# Changing an antibody Fv against a DNA protection protein

The target is the DNA starvation/stationary phase protection protein of a Gracilibacteria bacterium, or possibly one domain of it.

Target sequence: MMNEETKNLSTSALNHLLAAFTVTAQNARFCHWNVVGPVFEDNHEMFEDLYTFLAESIDEIAERVRALQEFPMSKLADYLTETSLQEYSLPMTAPQMQGAVLKDLEHISDEMHTFIKNTEDDHVTQDLIIGLKKEIEKKAWMFRAMLGK

Starting Fv, heavy and light chains: VH: DVQLQESGPSLVKPSQTLSLTCSVTGDSININTWSWIRKFPGNRLEYMGYVSNDGSLNYNPSLKSRISITRDTSKNQYYLDLNSVTTEDTATYYCANLQYGYWGQGTLVTVSA VL: DIVLTQSPATLSVTPGNSVSLSCRASQSVSYKLHWYQQKSHESPRLLIKYAYIQHSGIPSRFSGSGSGTDFTLSINSVETEDFGMYFCQQGFGGSVTFGGGTKLEIK

The predicted pose of the binder on its target:
Amino acid sequence: MMNEETKNLSTSALNHLLAAFTVTAQNARFCHWNVVGPVFEDNHEMFEDLYTFLAESIDEIAERVRALQEFPMSKLADYLTETSLQEYSLPMTAPQMQGAVLKDLEHISDEMHTFIKNTEDDHVTQDLIIGLKKEIEKKAWMFRAMLGK
Amino acid sequence: DVQLQESGPSLVKPSQTLSLTCSVTGDSININTWSWIRKFPGNRLEYMGYVSNDGSLNYNPSLKSRISITRDTSKNQYYLDLNSVTTEDTATYYCANLQYGYWGQGTLVTVSA
Amino acid sequence: DIVLTQSPATLSVTPGNSVSLSCRASQSVSYKLHWYQQKSHESPRLLIKYAYIQHSGIPSRFSGSGSGTDFTLSINSVETEDFGMYFCQQGFGGSVTFGGGTKLEIK
Repeated sequence: MMNEETKNLSTSALNHLLAAFTVTAQNARFCHWNVVGPVFEDNHEMFEDLYTFLAESIDEIAERVRALQEFPMSKLADYLTETSLQEYSLPMTAPQMQGAVLKDLEHISDEMHTFIKNTEDDHVTQDLIIGLKKEIEKKAWMFRAMLGK
Repeated sequence: DVQLQESGPSLVKPSQTLSLTCSVTGDSININTWSWIRKFPGNRLEYMGYVSNDGSLNYNPSLKSRISITRDTSKNQYYLDLNSVTTEDTATYYCANLQYGYWGQGTLVTVSA
Repeated sequence: DIVLTQSPATLSVTPGNSVSLSCRASQSVSYKLHWYQQKSHESPRLLIKYAYIQHSGIPSRFSGSGSGTDFTLSINSVETEDFGMYFCQQGFGGSVTFGGGTKLEIK
């Protein structure tokens, strides 16, 4: 049986990721809609792939919160307050969009490092976060490569 | 790598306006929130204000009558103007992105006659 | 304004021992409390964000806890490079304030 502190640590981590993924997904949509320039097709697809992955991941995170018998954070305003990530605004060039997304993914991955430690007594939540961190780092690598890094 | 660099005068006379520039490289100032913080002699930190990615402003209420923060996104710079300074405004001034923990080196500004 | 009170003002410790630094808010700031280190002649360095989330590159001996009004920064097995000033900062509801600091010094 999971004690209250372990459940609270898991729920807190999951809600923070829910907020971060939701804001990042919308920022990826922003980039998908607004990107221009010589690599338009590649960028357009890369941003779509990202927000599609994040949408699926958001559902998995929220459902894990429900499985812990807690209620997931569900208001857009609460997501913006919870996460340190911020919505993008024009003007932005394609490299700026790529760089901003890369930086946000790296930030989320660093936060997930702490969450993996903090959920060590909830193996199911920990495993979910580990799997998501792997995919986040793979996405970051793809954006980094697109920037020539 | 994101770098912030403060620039401006190191000496300002009382009653004048203190004007500083923060030059940002490695990130765009139309992304995230960018702040001004000062440290007084005696190691007290004071938040002064920020400009958000969409240009929205937030000022410390104690400074609201004297402070102005502006930006020039084409130069990737944001600015601090502090009006009607006194010797009590002598401090090290930092530009910062508090969200990501980026800070400039700081610039000491002395207010004296 | 939300006032952050840090205690003690000065904390003397022998390297190798563990310490806890306190930050108390005059009203609830939920989890929006952050911890910074500032050594002489350096800019502030973010250690812990959102009460408990370790910032990138920060040694594991630094950890944070608390919510609402009472927050703690813990340093397990203090090292000589850890001496300096420590500040808490809140960002609740569009308000930004810093605590008065705790000086961590060698005993």

The site spans helical surfaces around target residues 12–16, 80–82 and 96–118, and a loop running from Thr83 to Met92. Binder residues are marked heavy or light and numbered sequentially along each chain. All structures and binding effects here are computed, not measured. Each step alters the template, meaning the best design so far, and is compared with it.

## Light Ile53 to Thr

Q: Light Ile53, in CDR-L2, packs against target His16, Glu111 and Phe115. What verdict describes the predicted binding effect of Thr here?

A: Decline. The complex cannot be modelled reliably, and the template stays. Smaller, polar Thr probably covers this partly aromatic patch less well.

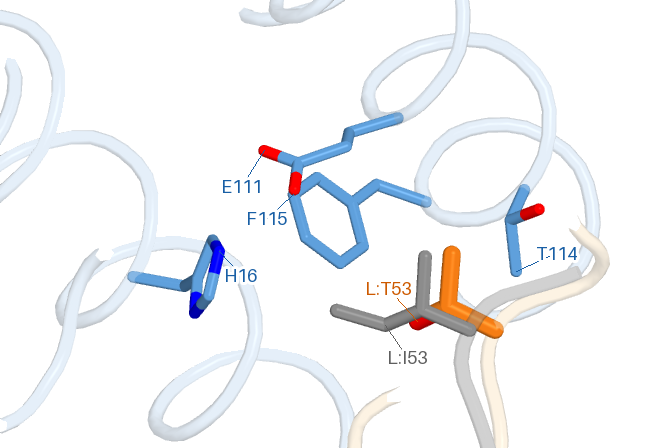
Light Ile53 to Thr, laid onto the template's pose, with the old side chain gray, the new one orange and target His16, Glu111 and Phe115 blue. These views use one predicted model apiece and draw its polar contacts as dashes; the discussion ignores those that don't recur across predictions.

## Heavy Asn30 to Gly

Q: Heavy Asn30, in CDR-H1, hydrogen-bonds to the backbone of target Pro91. Is Gly predicted to be deleterious to binding?

A: Yes, deleterious, and it is dropped. No dependable pose emerges. Gly has no side chain to make that bond and may also loosen the loop.

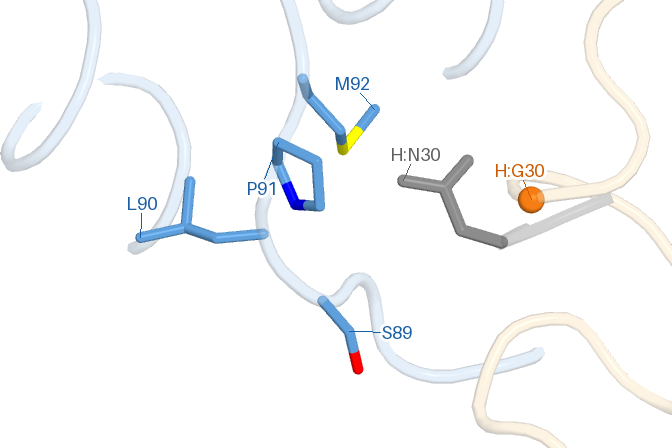
Heavy Asn30 to Gly near target Pro91 and Met92.

## Light Phe92 to His

Q: Light Phe92, in CDR-L3, has no steady contact with the target. Does the His variant lose predicted affinity?

A: Yes, predicted affinity is lost, so Phe stays. The variant's placement is uncertain, and the contacts do not explain why.

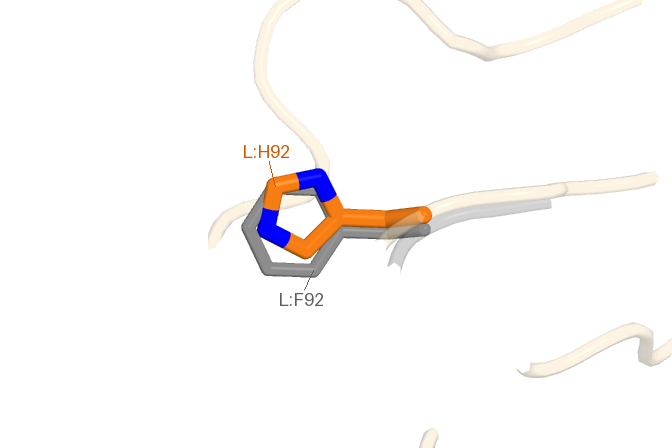
Light Phe92 to His, laid onto the template's pose, with no target residue close enough to draw.

## Heavy Gln99 to Arg

Q: Heavy Gln99, in CDR-H3, rests on target Ser84 and hydrogen-bonds to its backbone and to Gln86. What is the net predicted effect of Arg on binding?

A: A net gain, and this becomes the template. Arg keeps the Ser84 contacts, packs on target Leu85 and forms a salt bridge with target Asp104, while heavy Asn53 picks up a bond to Gln86. The likely advantage is a long, positive side chain that reaches an acidic partner.

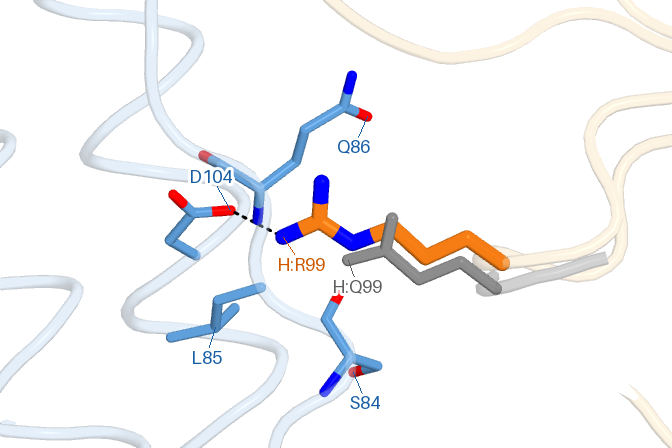
Heavy Gln99 to Arg among target Ser84, Leu85, Gln86 and Asp104.

## Heavy Asn53 to Asp, light Ser56 to Arg

Q: Heavy Asn53, in CDR-H2, hydrogen-bonds to target Gln86 and the Glu87 backbone; light Ser56 grazes target Asp110. How does predicted binding respond to Asp and Arg, respectively?

A: Decline, and a large one. The pair gives no trustworthy pose and is discarded. Asp loses the amide hydrogen-bond donor and brings negative charge near Glu87, a plausible cause, though neither change is tested alone.

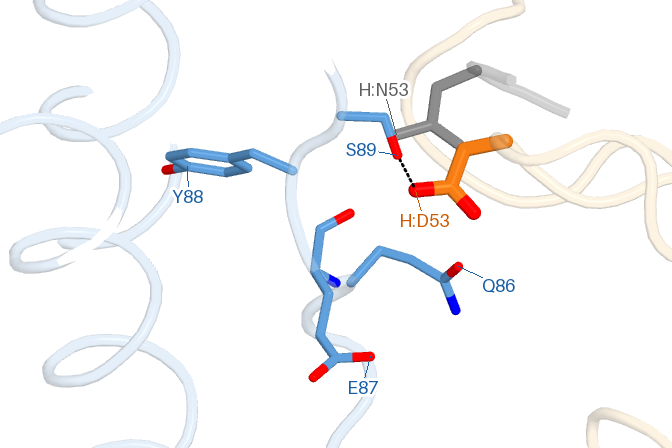
Heavy Asn53 to Asp beside target Gln86 and Glu87.

## Heavy Tyr100 to Ile

Q: Heavy Tyr100, in CDR-H3, hydrogen-bonds to target Asp104. Is Ile deleterious to modelled binding?

A: Yes, severely, and Tyr stays. The Fv cannot be placed with confidence. Ile offers neither a hydroxyl nor a flat ring, so hydrophobicity alone seems insufficient.

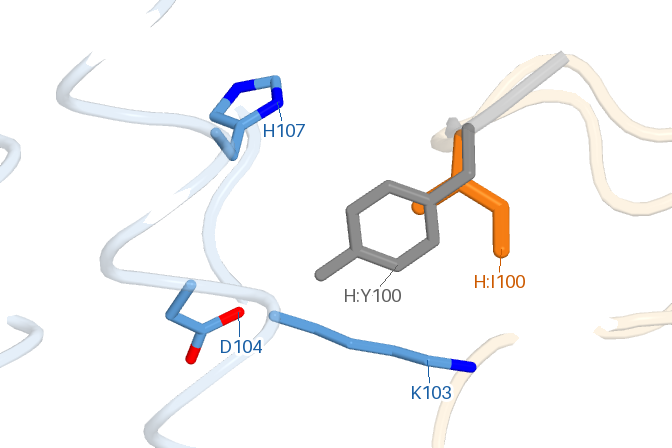
Heavy Tyr100 to Ile, laid onto the template's pose, near target Lys103, Asp104 and His107.

## Heavy Tyr100 to Ser

Q: With heavy Tyr100 still bonded to target Asp104, does a change to Ser cost predicted affinity?

A: Yes, a great deal, and the template is unchanged. Again the pose is unreliable. Ser has a hydroxyl but is probably too short to fill the ring's space.

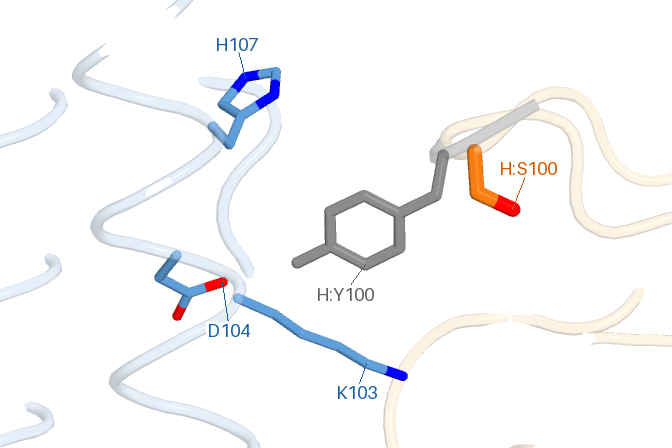
Heavy Tyr100 to Ser near target Lys103, Asp104 and His107.

## Heavy Tyr100 to Trp

Q: What is the net predicted effect on binding when heavy Tyr100, with its bond to target Asp104, becomes Trp?

A: A large net gain, and Trp is carried forward. It packs against target Lys103 and His107. Its position no longer bonds to Asp104, and heavy Arg99 loses its salt bridge in this model, while heavy Thr33 and Arg99 add contacts with target Gln86. Taken with Ile and Ser, this suggests a broad aromatic face matters more than the hydroxyl.

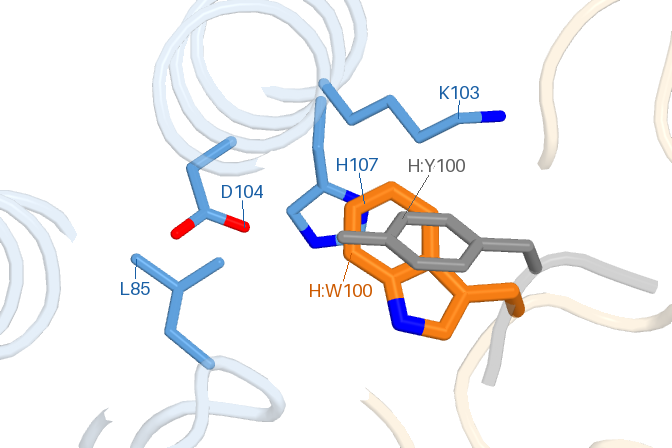
Heavy Tyr100 to Trp among target Leu85, Lys103, Asp104 and His107.

## Heavy Ser52 to Asn, heavy Asn53 to Thr, light Tyr50 to Asn

Q: Heavy Ser52 brushes target Gln86, heavy Asn53 bonds to the target Glu87 backbone, and light Tyr50 packs on target His16 and Ser84, bonding to the latter's backbone. Which word sums up predicted binding with Asn, Thr and Asn in their places?

A: Decline, a steep one, and all are dropped. No credible pose results. Backbone bonds to the target loop may be disturbed, but no single change can be blamed.

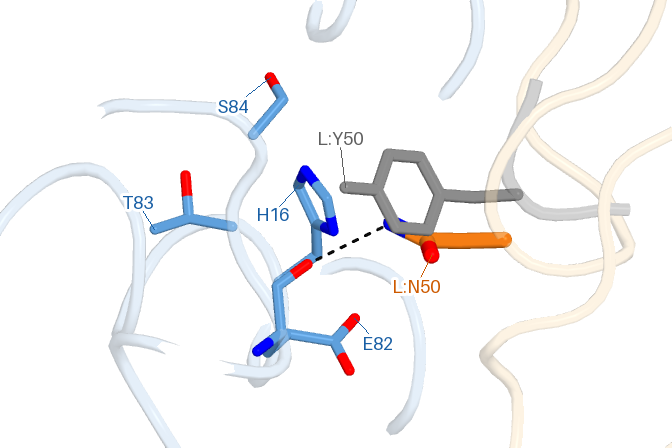
Light Tyr50 to Asn near target His16, Thr83 and Ser84.

## Heavy Asn30 to Val, light Tyr52 to His

Q: Heavy Asn30 bonds to the target Pro91 backbone; light Tyr52, in CDR-L2, bonds to target Ser12 and packs on Phe115. Are Val and His, respectively, expected to harm binding?

A: Yes, the pair is deleterious and is set aside. Val only skims Pro91, and His packs on target Thr114 instead of Tyr's partners. Either lost hydrogen bond, or the lost aromatic packing, could be responsible.

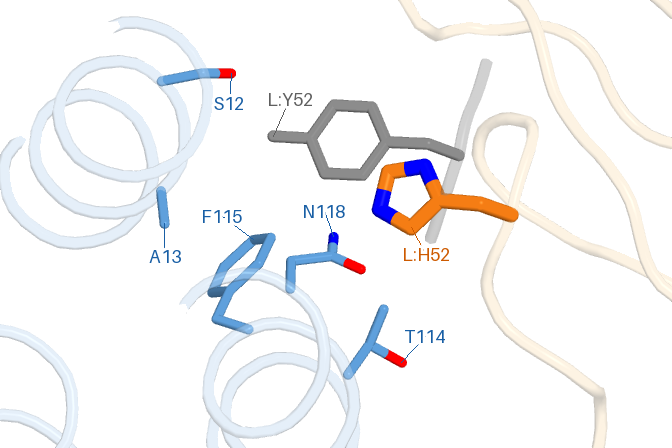
Light Tyr52 to His near target Ser12, Thr114 and Phe115.

## Heavy Thr33 to Ile, light Lys49 to Arg, light Tyr52 to Lys

Q: Heavy Thr33 hydrogen-bonds to target Gln86, framework residue light Lys49 bonds to target His107 and forms a salt bridge with Glu111, and light Tyr52 meets target Ser12 and Phe115. Is predicted affinity lost with Ile, Arg and Lys?

A: Yes, heavily, and none is kept. The binding geometry is unresolved. Removing the Thr hydroxyl or the Tyr ring may hurt, but the effects cannot be separated.

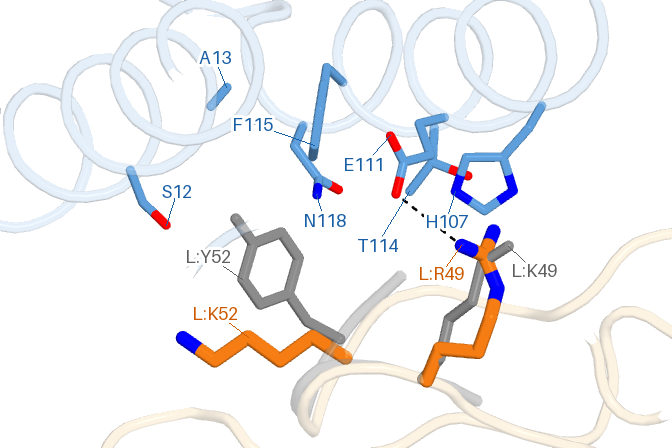
Light Lys49 to Arg and light Tyr52 to Lys near target Ser12, His107, Glu111 and Phe115.

## Heavy Ser28 to Phe, light Tyr31 to His

Q: Heavy Ser28, in CDR-H1, hydrogen-bonds to target Gln96; light Tyr31, in CDR-L1, lightly touches target Ser12. What net effect on binding is computed for Phe and His?

A: A net gain, and both join the template. Phe packs against Gln96, while His remains at the fringe of Ser12. The ring's buried surface may outweigh the lost bond, although the credit belongs to the pair.

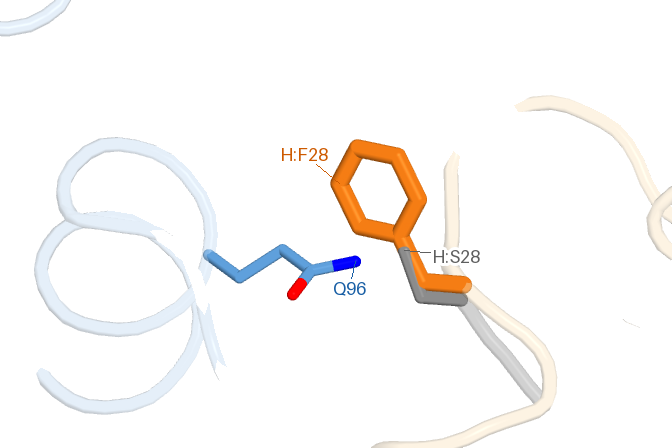
Heavy Ser28 to Phe beside target Gln96.

## Light Ile53 to Leu, light Phe92 to Ile

Q: Light Ile53 packs on target His16, Glu111 and Phe115, and light Phe92 now rests on target Ser84. What do Leu and Ile do to predicted binding?

A: Decline. The template stands. Leu keeps His16 and Phe115 but trades Glu111 for target Thr114, and light Ile92 has no lasting contact. Both positions may be particular about shape, as their earlier single changes also hint.

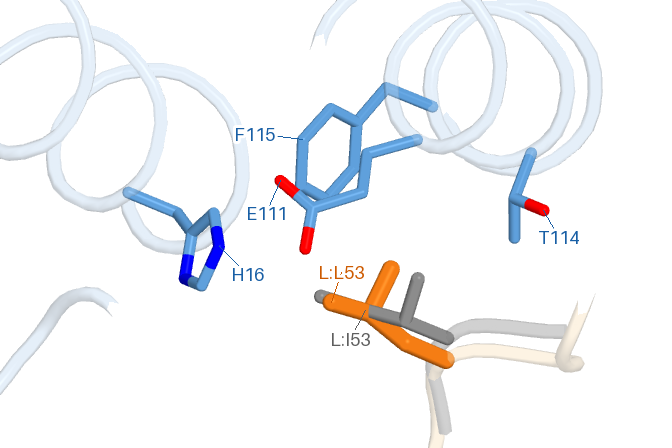
Light Ile53 to Leu among target His16, Glu111, Thr114 and Phe115.

## Heavy Asp54 to Leu

Q: Heavy Asp54, in CDR-H2, makes only glancing contact with target Ser89. Is Leu deleterious to predicted binding?

A: Yes, strongly, so Asp stays. Leu also just grazes Ser89, and heavy Trp100 loses its packing on target Lys103. The local contacts do not explain so large a drop; Asp may help shape its own loop.

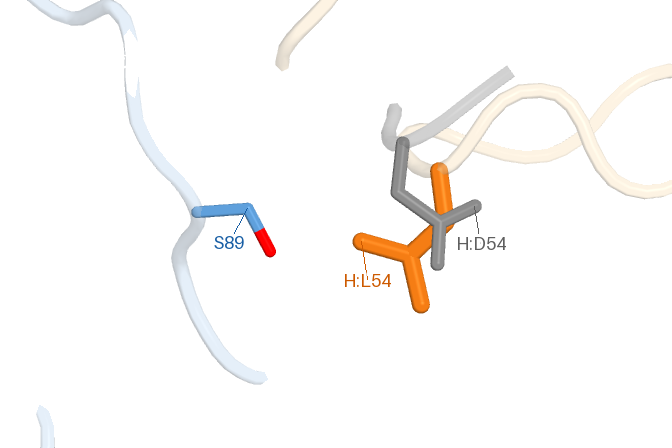
Heavy Asp54 to Leu beside target Ser89.

## Light Lys32 to Arg, light Gly91 to Asp

Q: Light Lys32, in CDR-L1, packs on target Thr81 and bonds to its side chain and backbone; light Gly91, in CDR-L3, has no steady target contact. Do Arg and Asp reduce predicted affinity?

A: No, predicted affinity rises, and both are kept. Arg bonds to the backbones of target Thr81 and Thr83, Asp stays clear of the target, and light Phe92 gains packing on Thr81. Arg's forked tip suits neighbouring backbone carbonyls, though an indirect contribution from Asp is possible.

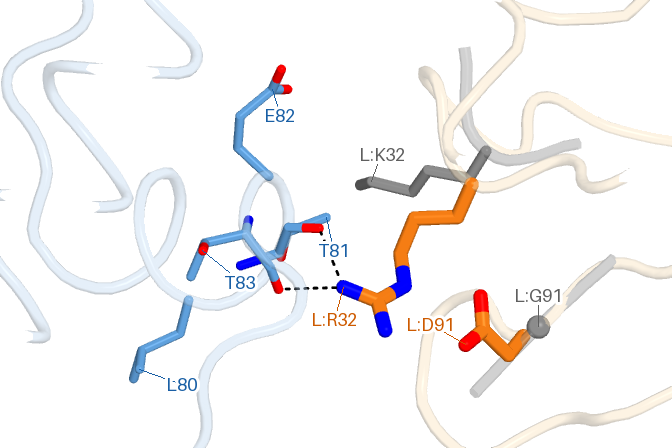
Light Lys32 to Arg and light Gly91 to Asp near target Thr81, Glu82 and Thr83.

## Light Leu33 to Phe, light Tyr50 to Ser, light Gln54 to Leu

Q: Light Leu33 makes no consistent target contact, light Tyr50 lies against target His16, Thr83 and Ser84, and the backbone of light Gln54 bonds to target Thr114. What is the net predicted effect on binding of Phe, Ser and Leu?

A: A net gain, and all enter the template. Phe stays off the target, Ser only brushes target His16 and Glu82, and Leu keeps the backbone bond. Light His31 gains a hydrogen bond to Glu82, which may offset the lost Tyr contacts. Which change helps is unknown.

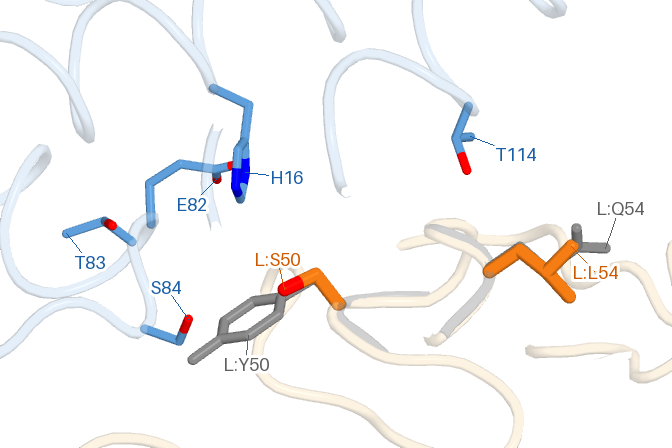
Light Tyr50 to Ser and light Gln54 to Leu near target His16, Glu82, Ser84 and Thr114.

## Heavy Asn30 to Ser, heavy Trp100 to Ala

Q: Heavy Asn30 bonds to the target Pro91 backbone, and heavy Trp100 packs on target Lys103 and His107. What verdict fits predicted binding with Ser and Ala?

A: Decline. Neither is adopted. Ser only grazes target Gln96, and Ala holds no stable contact. Both losses fit the earlier preferences for an amide and a large ring, though their shares are unknown.

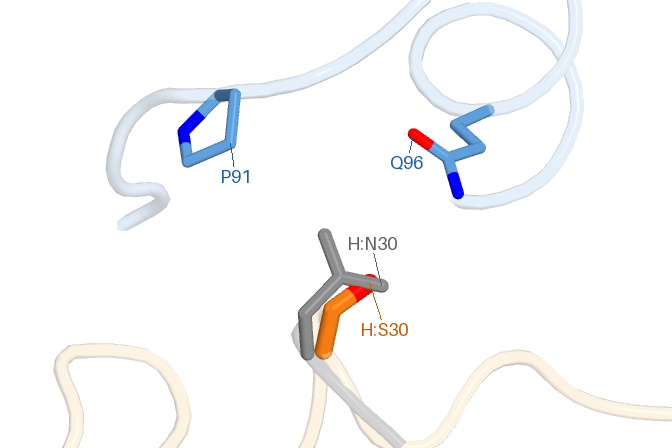
Heavy Asn30 to Ser near target Pro91 and Gln96.

## The final design

The best design overall is the template formed by light Leu33 to Phe, Tyr50 to Ser and Gln54 to Leu. It also carries heavy Phe28, Arg99 and Trp100 and light His31, Arg32 and Asp91. Its predicted binding is far better than the start's, and its interface is confidently modelled, with the salt bridge from heavy Arg99 to target Asp104 present again.

Final sequences: VH: DVQLQESGPSLVKPSQTLSLTCSVTGDFININTWSWIRKFPGNRLEYMGYVSNDGSLNYNPSLKSRISITRDTSKNQYYLDLNSVTTEDTATYYCANLRWGYWGQGTLVTVSA VL: DIVLTQSPATLSVTPGNSVSLSCRASQSVSHRFHWYQQKSHESPRLLIKSAYILHSGIPSRFSGSGSGTDFTLSINSVETEDFGMYFCQQDFGGSVTFGGGTKLEIK

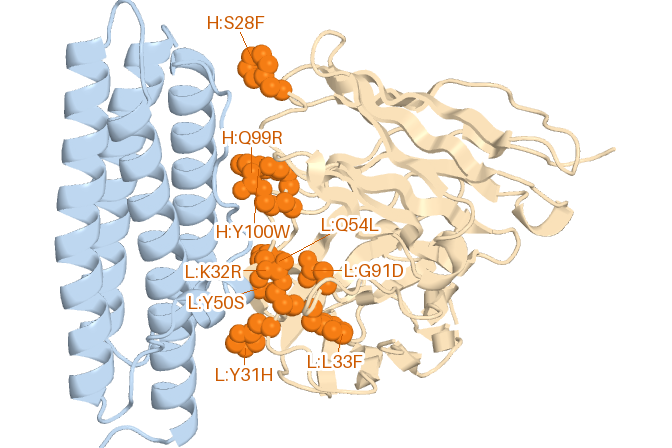
The final complex, with the target pale blue, the binder pale orange and side chains that differ from the start as orange spheres.

## What this target wants

The predictions most clearly favor a large aromatic at heavy 100, against target Lys103 and His107, and Arg at heavy 99, within reach of target Asp104.

Along the target loop they favor hydrogen-bonding side chains: heavy Asn30 for the Pro91 backbone, and heavy Thr33 and Asn53 around Gln86 and Glu87. Near target Phe115 they favor hydrophobic light Ile53 and aromatic light Tyr52. Heavy Phe28 on target Gln96, light His31 at target Glu82 and light Arg32 along the target Thr81 and Thr83 backbones also fit, but like Thr33, Asn53 and Tyr52 they are tested only in combinations.

The predictions disfavor small or aliphatic residues at heavy 100, a smaller polar one at light 53, and removing the amide at heavy 30. They also warn against treating residues with little target contact, such as heavy Asp54 and initially light Phe92, as free to change.